A nanobody against a death domain-containing protein from Ciona

The nanobody covered a largely helical surface of its target, a death domain-containing protein from Ciona, where hydrophobic side chains lay among charged ones. All structures and outcomes described here came from computational prediction, not measurement, and real binding may differ.

Target sequence: MQEYVLIKMLRYAATKCPEDDFERICQKFKINGDDVTTIMSQEGKSFRDRLFKLFTIWRERQPVAPDVVQQKFIHAIDLVDLPRLVSQLRAITTYTKATRL

Starting nanobody: QVQLAESGGGLVQAGGSLRLSCAASGRISSNLLVGWFRQAPGKERDFVAGIFWRSGTTYYADSVKGRFTITRDNYKNTLYLQMDSLKPEDTAVYYCKGVGFFSLSGEVYDVWGQGTLVTVSS

This is the structural model for those sequences.
């Protein structure tokens, strides 16, 4: 349940992030050369698919419980300076537990 | 659709230098990432260096850090790889790749160059 909510948040963010912010996202999520290799090696993938892959790579590096990762993800998006997306992600964490799944 | 063409490969002795160029046939300034890969005989194609075109932020494979420098020239629409202190293990076909180009219909696509051979003799 918590992991499902987290994956939903990552996909939602990948759908909503502006393309112009991709580089800033890489910086705030501390993407390294191996991650750049992964992103550049993908063929025929959309911006949204590449961004979702980046978020998934970042998630896999978080050795903490999914609910803690949810908050770390929101914080990282906040550092990118996407306040509308931050608000939307917080809403997902607040309501998804009771109303959606 | 943007096309990429590499040049500047050749034969060089160990310790020497080469500069590779990657010229684009269309607008490169809005893409996400452009960079260099290389493929040695019998090996997989490996990442060498990448650059975000807009900001100039660079990334390097560990094996080339301190020896290779990636740059770009907005006026010439060209990506460069300056290779110094070359070693025989740098021998490979070098490929330019860009990700995040936009088609006329607004679709995102990627482009590979055709490759240029660099041979480093001992």
């Amino acid at each position: 349940m918590q992991e499902y909510v987290l994956i939903k948040m990552l996909r939602y963010a990948a759908t909503k992030c502006p393309e112009d912010d991709f580089e800033r996202i890489c910086q705030k999520f501390k993407i390294n050369g191996d991650d750049v290799t992964t992103i550049m090696s993908q063929e025929g993938k959309s911006f949204r698919d590449r961004l979702f892959k980046l978020f998934t790579i970042w998630r896999e590096r978080q050795p903490v419980a999914p609910d803690v990762v949810q908050q770390k993800f929101i914080h990282a998006i906040d550092l990118v300076d996407l306040p509308r997306l931050v608000s939307q992600l917080r809403a997902i964490t607040t309501y998804t537990k009771a109303t959606r799944l | 659709q943007v096309q990429l063409a590499e040049s500047g490969g050749g034969l060089v002795q160990a310790g020497g230098s080469l500069r590779l160029s990657c010229a684009a046939s269309g607008r490169i300034s809005s893409n996400l990432l452009v960079g260099w890969f290389r493929q040695a005989p019998g090996k997989e194609r490996d990442f060498v260096a990448g650059i975000f075109w807009r900001s100039g932020t660079t990334y390097y494979a560990d094996s080339v850090k301190g020896r290779f420098t990636i740059t770009r020239d907005n006026y010439k629409n060209t990506l460069y790889l300056q290779m110094d202190s070359l070693k025989p293990e740098d021998t490979a076909v070098y490929y330019c790749k860009g990700v995040g180009f936009f088609s006329l219909s607004g679709e995102v696509y990627d482009v590979w160059g055709q490759g240029t051979l660099v041979t480093v003799s001992s």

Residues are numbered sequentially along each chain, not by an antibody scheme. On the target, Phe22, Cys26, Val36 and Met40 offered nonpolar surface, with Glu19, Glu23, Glu43 and Arg50 supplying charge. The nanobody met this patch with all three CDR loops and part of its framework. Each trial was built on the best design so far and compared with it.

Trial 1. K97Y was flagged for a large predicted loss of affinity. Lys97, in the binder's CDR3, had packed against the target's Met40, hydrogen-bonded to the backbone of Met40 and Gln42, and formed a salt bridge with Glu43. With tyrosine there, no reliable binding pose emerged. A rigid, neutral ring probably could not replace a flexible chain ending in a positive charge, and lysine stayed.

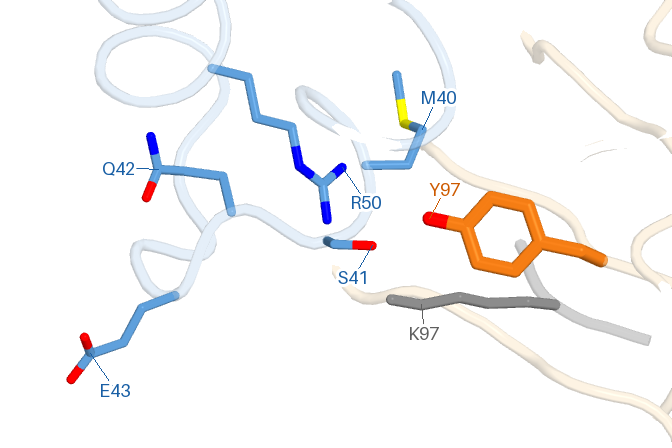
K97Y beside the target's Met40, Gln42 and Glu43, with the old side chain gray, the new one orange and target residues blue, as in all the close-ups. These views use one predicted model apiece and draw its polar contacts as dashes; some don't hold up in repeat predictions, and the text doesn't count them.

Trial 2. With F52H, R54H, Y59M and F102H, the binder was predicted to bind far more weakly than the best design so far. In CDR2, Phe52 had rested on the target's Phe22, Glu23 and Cys26, Tyr59 had lain against Val36, and Arg54 had only grazed Asp20. Phe102 in CDR3 had packed on the target's Glu19. The variant could not be placed with confidence. Exchanging three large aromatic side chains may have cost too much packing, though no single substitution could be blamed.

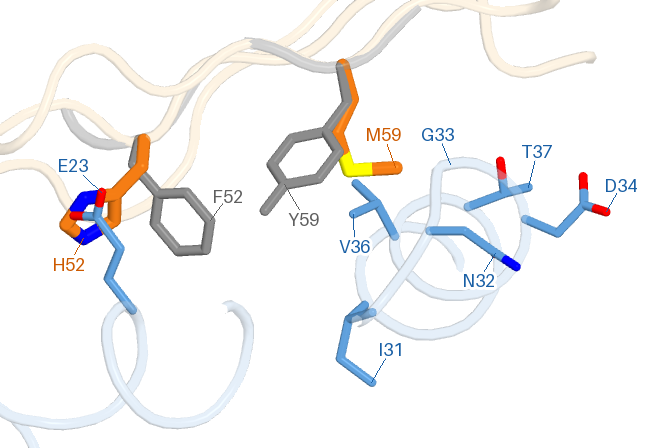
Y59M and F52H, with the variant laid onto the earlier pose, near the target's Glu23, Asn32 and Val36.

Trial 3. For L33M and Y59L, the computed verdict was a loss. The binder's Leu33, in CDR1, had packed against the target's Met40, and Tyr59 against Val36. Both replacements were hydrophobic, yet the pose became uncertain, which suggested that shape mattered at one or both sites. Neither was kept.

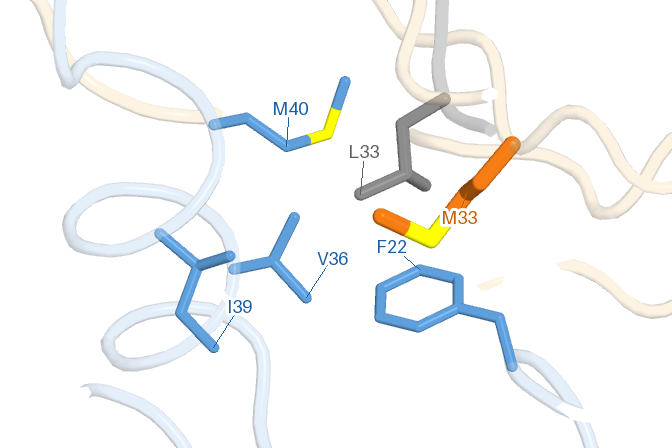
L33M among the target's Phe22, Val36, Ile39 and Met40.

Trial 4. L32R with D110G pointed to a possible loss of affinity in the model. Leu32 in CDR1 had packed on the target's Phe22, and Asp110 in CDR3 had formed a salt bridge with Arg50. Neither new residue held a steady contact, and the binder's Trp112 also lost its hydrogen bond to the target's Glu43. Either the missing packing or the missing charge pair could have been responsible, and both substitutions were dropped.

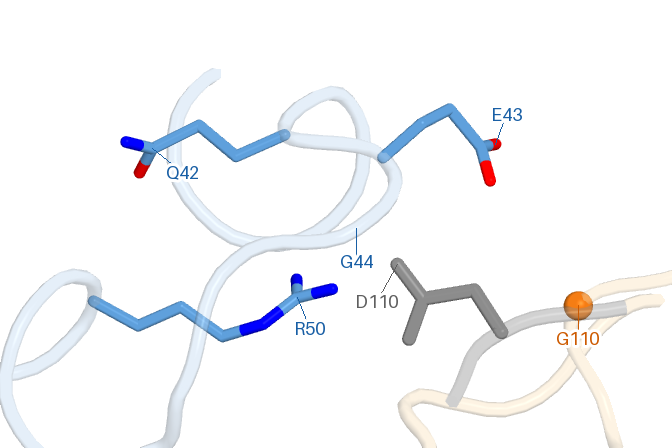
D110G near the target's Glu43, Gly44 and Arg50.

Trial 5. The binder carrying K97L and V108R was expected to bind more weakly than the best design so far. Leu97 still packed on the target's Met40, but could make neither the lysine's hydrogen bonds nor its salt bridge. Elsewhere in CDR3, Val108 had hardly reached the target, whereas Arg108 packed and paired with Glu19, and the binder's Asn31 gained a hydrogen bond to the target's Asp20. These additions apparently did not make up for losing the lysine's polar contacts.

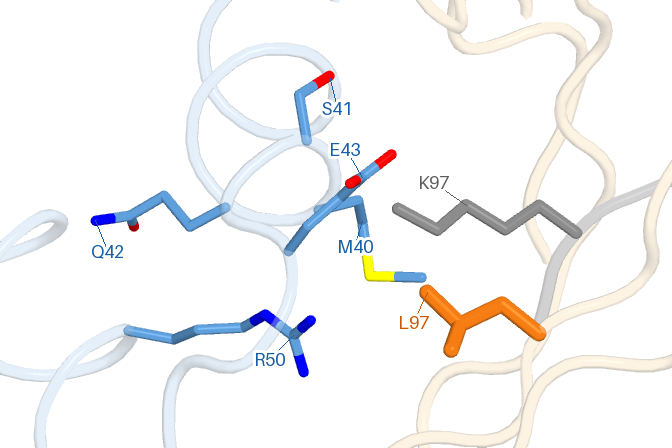
K97L beside the target's Met40, Gln42 and Glu43.

Trial 6. S55L came out as a predicted gain. Ser55 in CDR2 had hydrogen-bonded to the target's Glu23. Leucine packed against that glutamate and made a hydrogen bond to it through the backbone. The binder's nearby Thr57 also engaged, adding packing and a backbone hydrogen bond with Glu23 and a hydrogen bond to the target's Gln27. A glutamate has a nonpolar stem, and covering it seemed to settle the loop against the helix. This became the best design so far.

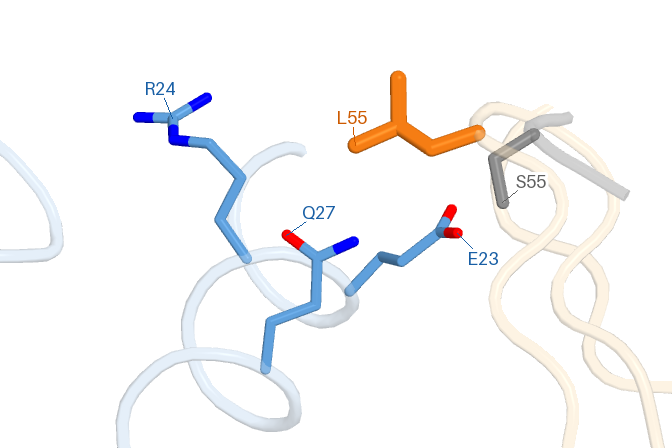
S55L beside the target's Glu23, Arg24 and Gln27.

Trial 7. R54S, L55S, G106S and V108F together were flagged for a large predicted drop in affinity. Ser54 gave up the arginine's hydrogen bond to the backbone of the target's Asp20. Serine at 55 again hydrogen-bonded to Glu23, but the new contacts of the binder's Thr57 disappeared. In CDR3, Ser106 only brushed the target, while Phe108 extended the valine's packing on the target's Ser46 to Phe47 and Arg50. Undoing the leucine probably contributed, although the other substitutions were not separated from it.

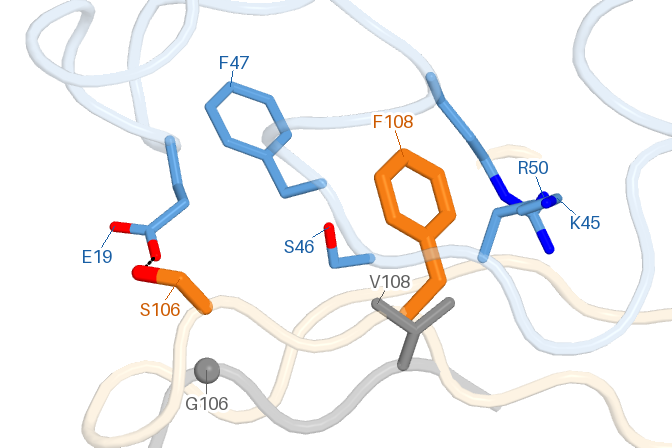
V108F and G106S near the target's Glu19, Ser46, Phe47 and Arg50.

Trial 8. With V34L, F52G, R54M and G106I, predicted binding was much weaker than for the best design so far. The binder's Val34 and Gly106 had been marginal to the interface, while Arg54 had bonded to the backbone of the target's Asp20. Glycine at 52 removed the whole ring that had covered the target's Phe22, Glu23 and Cys26. That was a plausible reason why no dependable pose was found, but it was only one of four changes.

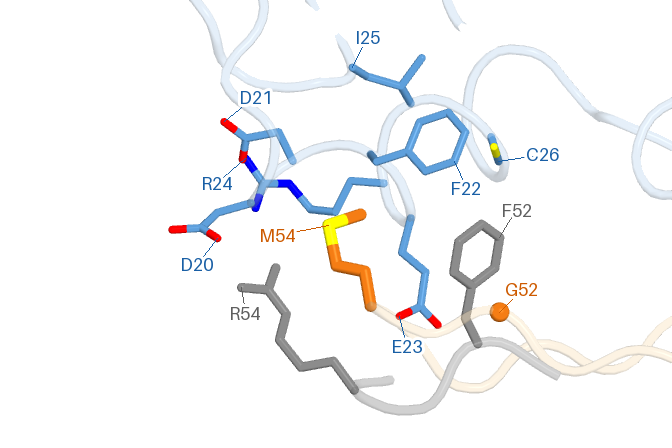
R54M and F52G, with the variant laid onto the earlier pose, near the target's Asp20, Phe22, Glu23 and Cys26.

Trial 9. The computed verdict on L32F and R54S was a gain. By now the binder's Leu32 had no steady target contact, and phenylalanine made none either. Arg54 had hydrogen-bonded to the backbone of the target's Asp20, but had also sat close to the like charge of Arg24. Serine shed both interactions and only skimmed Glu23. Relief of repulsion may have helped, as might an effect of Phe32 on the shape of CDR1. R54S had also been part of the losing combination in trial 7, so its own worth remained unclear. Both substitutions were carried forward.

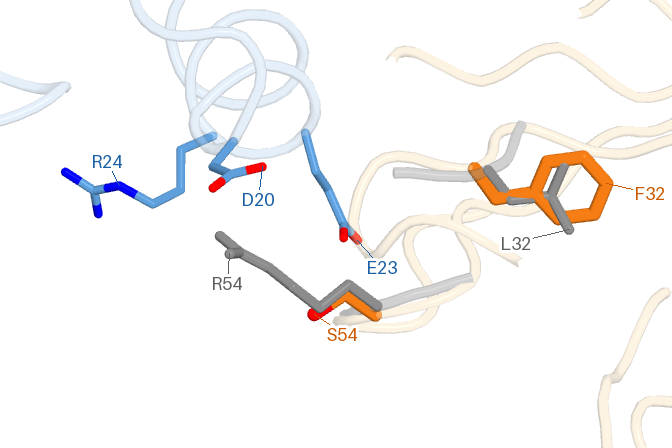
R54S and L32F, with the target's Asp20, Glu23 and Arg24.

Trial 10. T58E registered as making little or no difference to predicted affinity. Neither threonine nor glutamate at this CDR2 position held a steady contact with the target. In CDR3, the binder's Ser103 traded packing on the target's Glu19 for a hydrogen bond to Asp20. The best design so far kept its threonine.

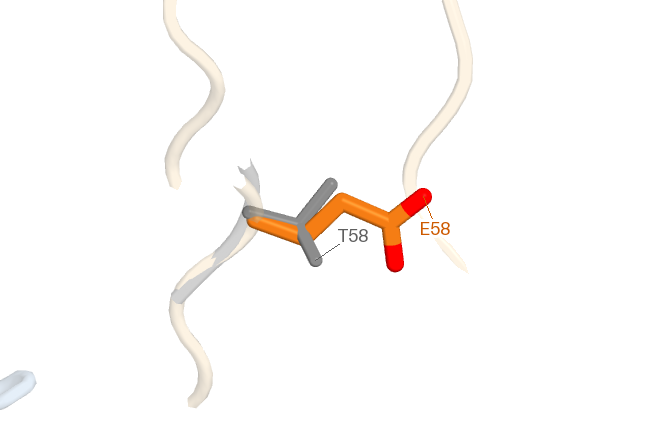
T58E, with no target residue close enough to be drawn.

Trial 11. The variant with F101I and D110S was modelled as binding far more weakly than the best design so far. Phe101 in CDR3 had spanned the target's Glu19, Phe22, Phe47 and Arg50, whereas isoleucine reached only Glu19 and Phe47. Ser110 hydrogen-bonded to the target's Glu43, but lacked the aspartate's salt bridge with Arg50 and its bond to the backbone of Gly44. The binder's Val108 moved onto the target's Phe47 and Arg50, evidently without compensating. Losing two partners of that arginine at once was a likely cost.

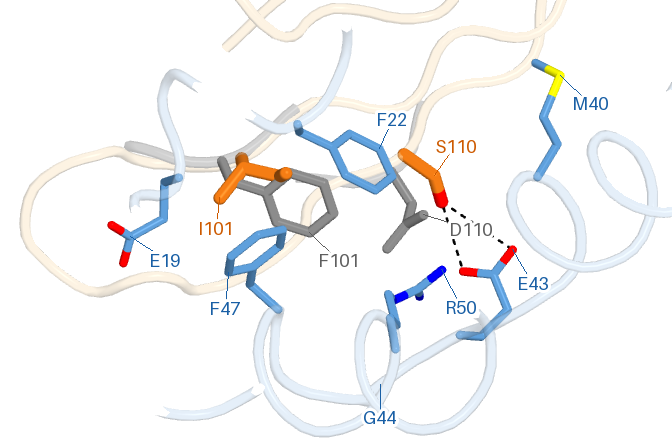
F101I and D110S near the target's Glu19, Phe22, Glu43, Phe47 and Arg50.

Trial 12. N31Y was judged a large predicted loss. Asn31 in CDR1 had hydrogen-bonded to the backbone of the target's Glu19 and packed against Glu19 and Phe22. Tyrosine made no lasting contact, and the binder's Ser103 and Asp110 lost contacts with the target's Glu19 and Gly44, respectively. Since this substitution stood alone, the result was tied to position 31, where a compact amide seemed to fit in a way that a bulky ring could not.

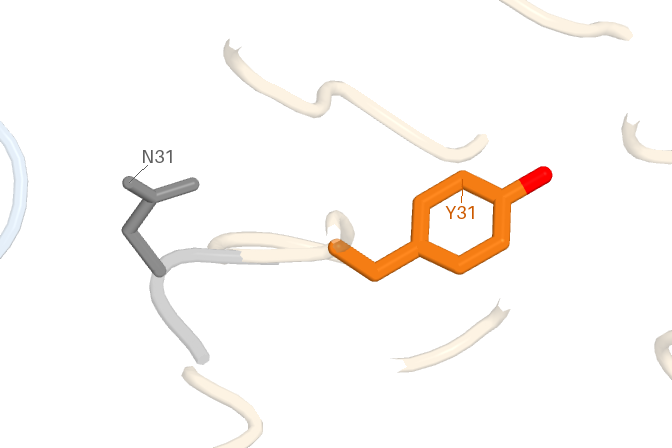
N31Y, with the old binder laid onto the new pose and no target residue close enough to be drawn.

Trial 13. N31S, L33P, T57N and G106I raised a flag for a large loss of computed affinity. Ser31 barely reached the residues that asparagine had engaged, and Asn57 lost the threonine's hydrogen bonds and packing with the target's Glu23 and Gln27. Pro33 packed on the target's Val36 as well as Met40, while Ile106 made only glancing contact. The whole pose shifted, taking the binder's Phe52 off the target's Phe22 and its framework Phe47 off Gly33 and Val36. With so much rearranged, the cause could not be assigned to one position.

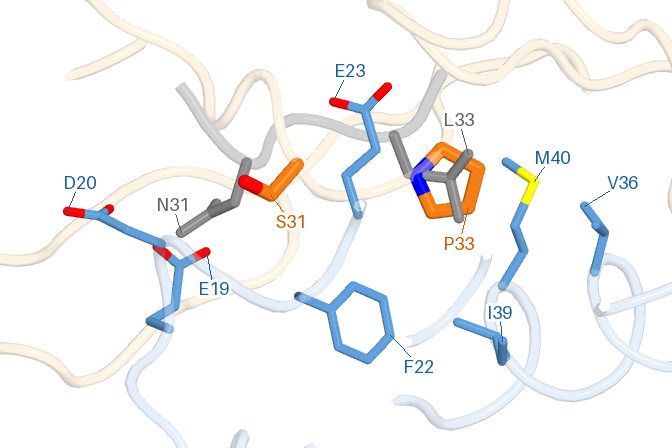
N31S and L33P near the target's Glu19, Phe22, Val36 and Met40.

Trial 14. With G35F and D110W, the binder was expected to bind much more weakly than the best design so far. Gly35 in CDR1 had only just touched the target's Met40, and phenylalanine there packed on Val36 and Thr37. Trp110 lay against the target's Met40 and Ser41, with no salt bridge to Arg50. Meanwhile the binder's Leu33 and Phe37 both lost their packing on Met40. The added bulk appeared to displace established contacts, and neither substitution was kept.

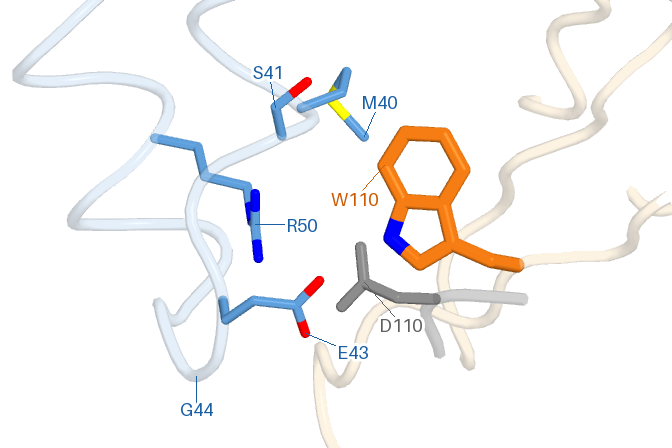
D110W near the target's Met40, Ser41, Glu43 and Arg50.

Trial 15. The predicted verdict on L55F and F101I was a loss. The binder's Phe55 made the same kinds of contact with the target's Glu23 as leucine had. Ile101 reached the target's Glu19, Phe22 and Phe47 but again fell short of Arg50, and the binder's Asn31 and Ser103 stopped packing on Glu19. The contacts cast more suspicion on position 101, without proving it responsible. The drop was smaller than in trial 11, where Asp110 had also been replaced.

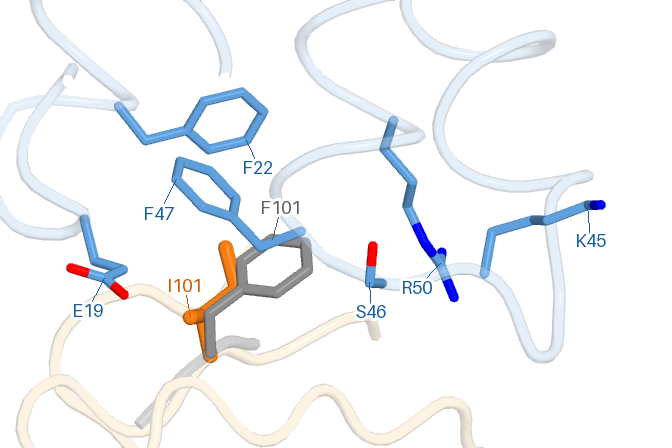
F101I among the target's Glu19, Phe22, Phe47 and Arg50.

Trial 16. G35I, G56H, K97H and S103R were flagged for a steep predicted fall in affinity. The binder's Gly35 had lain at the edge of the target's Met40, Gly56 had made a backbone hydrogen bond to Glu23, and Ser103 had packed on Glu19. Histidine, shorter than lysine and mostly uncharged, was unlikely to preserve the salt bridge from position 97 to the target's Glu43. Side chains on the two glycines may also have caused crowding, but no trustworthy pose was available to show it.

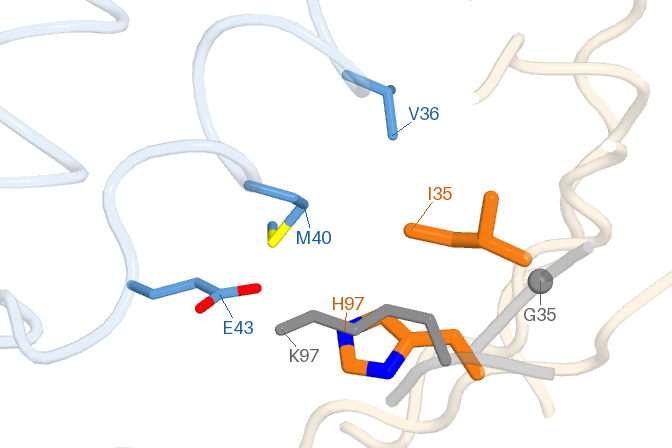
K97H and G35I near the target's Val36, Met40 and Glu43.

Trial 17. The binder with T58E, V99L, G100Q and Y109D was predicted to bind more strongly than the best design so far. Val99 in CDR3 had by this stage packed only on the target's Met40, and the longer leucine reached Arg50 as well. The other three positions had no steady target contact before or after. The binder's Asn31 gained a hydrogen bond to the target's Asp20, although Asp110 came close to the like charge of Glu43. T58E alone had been neutral and Leu99 offered the most direct explanation, but effects of Gln100 or Asp109 on the loop could not be excluded. All four were carried forward.

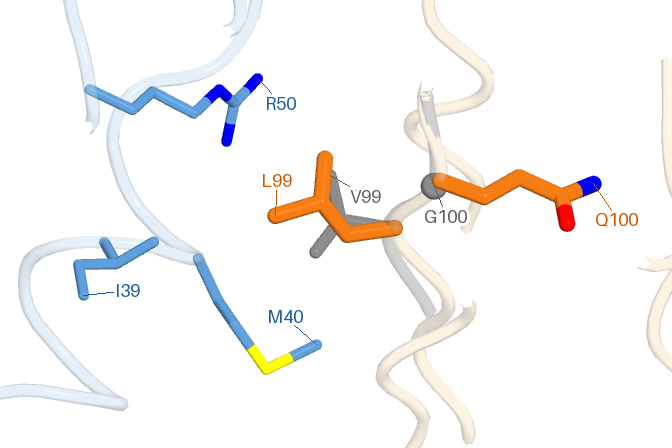
V99L and G100Q, with the target's Ile39, Met40 and Arg50.

Trial 18. F52P and Y59L were assessed as a large predicted loss. The binder's Phe52 had still covered the target's Phe22, Glu23 and Cys26, and Tyr59 had packed on Asn32 and Val36. Without these rings, the complex could not be modelled confidently, as in every earlier trial that replaced either one. Proline may also have distorted the CDR2 backbone.

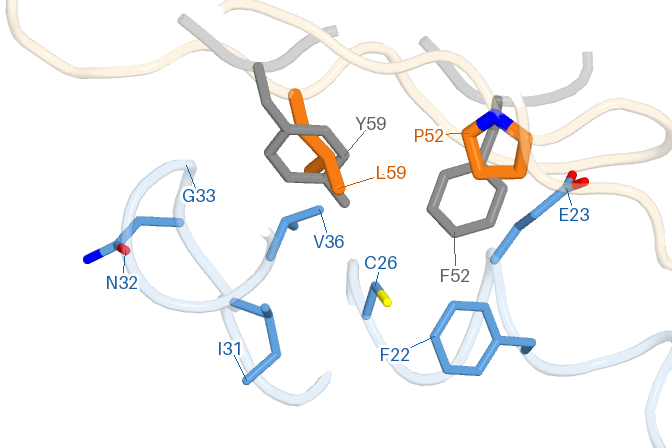
Y59L and F52P near the target's Phe22, Glu23, Cys26, Asn32 and Val36.

Trial 19. G56F with F101L drew a flag for a large loss of predicted affinity. The binder's Gly56 had made a backbone hydrogen bond to the target's Glu23, and Phe101 had packed across Glu19, Phe22, Phe47 and Arg50. No convincing pose remained. A ring at 56 may have disturbed a turn that needed glycine's flexibility, and leucine at 101 offered less surface, but the two effects could not be separated.

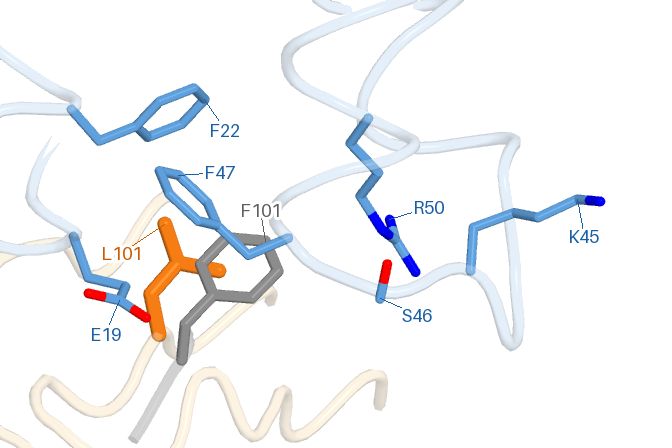
F101L among the target's Glu19, Phe22, Phe47 and Arg50.

The best design overall came from trial 17 and carried L32F, R54S, S55L, T58E, V99L, G100Q and Y109D. Its interface was modelled with confidence, and it was predicted to be far better than the starting nanobody.

Final nanobody: QVQLAESGGGLVQAGGSLRLSCAASGRISSNFLVGWFRQAPGKERDFVAGIFWSLGTEYYADSVKGRFTITRDNYKNTLYLQMDSLKPEDTAVYYCKGLQFFSLSGEVDDVWGQGTLVTVSS

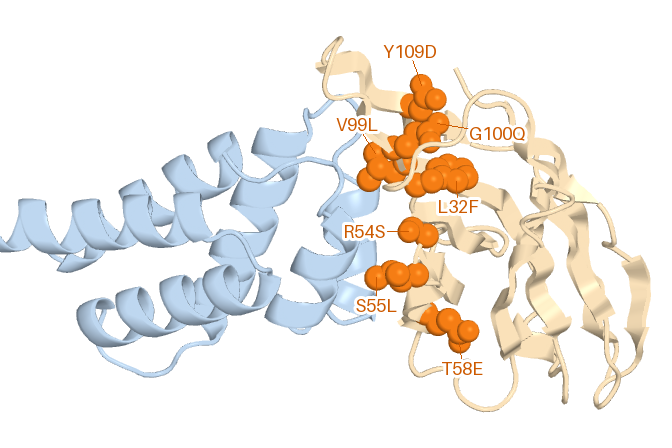
The whole final complex, with the target pale blue, the binder pale orange and the side chains that differ from the start as orange spheres.

The predictions favored a binder that covered the target's nonpolar patch and the stems of its charged side chains while keeping well-placed polar contacts. Around the target's Met40, that meant the binder's Leu33, Phe37 and Leu99, together with a long, positive Lys97 reaching Glu43. The target's Arg50 was served by an acidic Asp110 and by packing from Leu99 and Phe101. Around the target's Phe22 and Glu19, the preferred arrangement had aromatic rings at binder positions 52 and 101 and a compact asparagine at 31. Along the target's Glu23 and Gln27, it had a hydrophobic leucine at 55, followed by Gly56 and Thr57 for hydrogen bonding, while the binder's Phe47 and Tyr59 covered Val36.

The clearest single-substitution evidence favored leucine over serine at 55 and argued against tyrosine at 31 or 97. The remaining preferences rested on contacts and combined changes. On that weaker footing, the predictions favored avoiding smaller side chains at binder positions 52, 59 and 101, bulk in place of Gly35 or Gly56, loss of the charge at 97 or 110, and perhaps a positive residue beside the target's Arg24.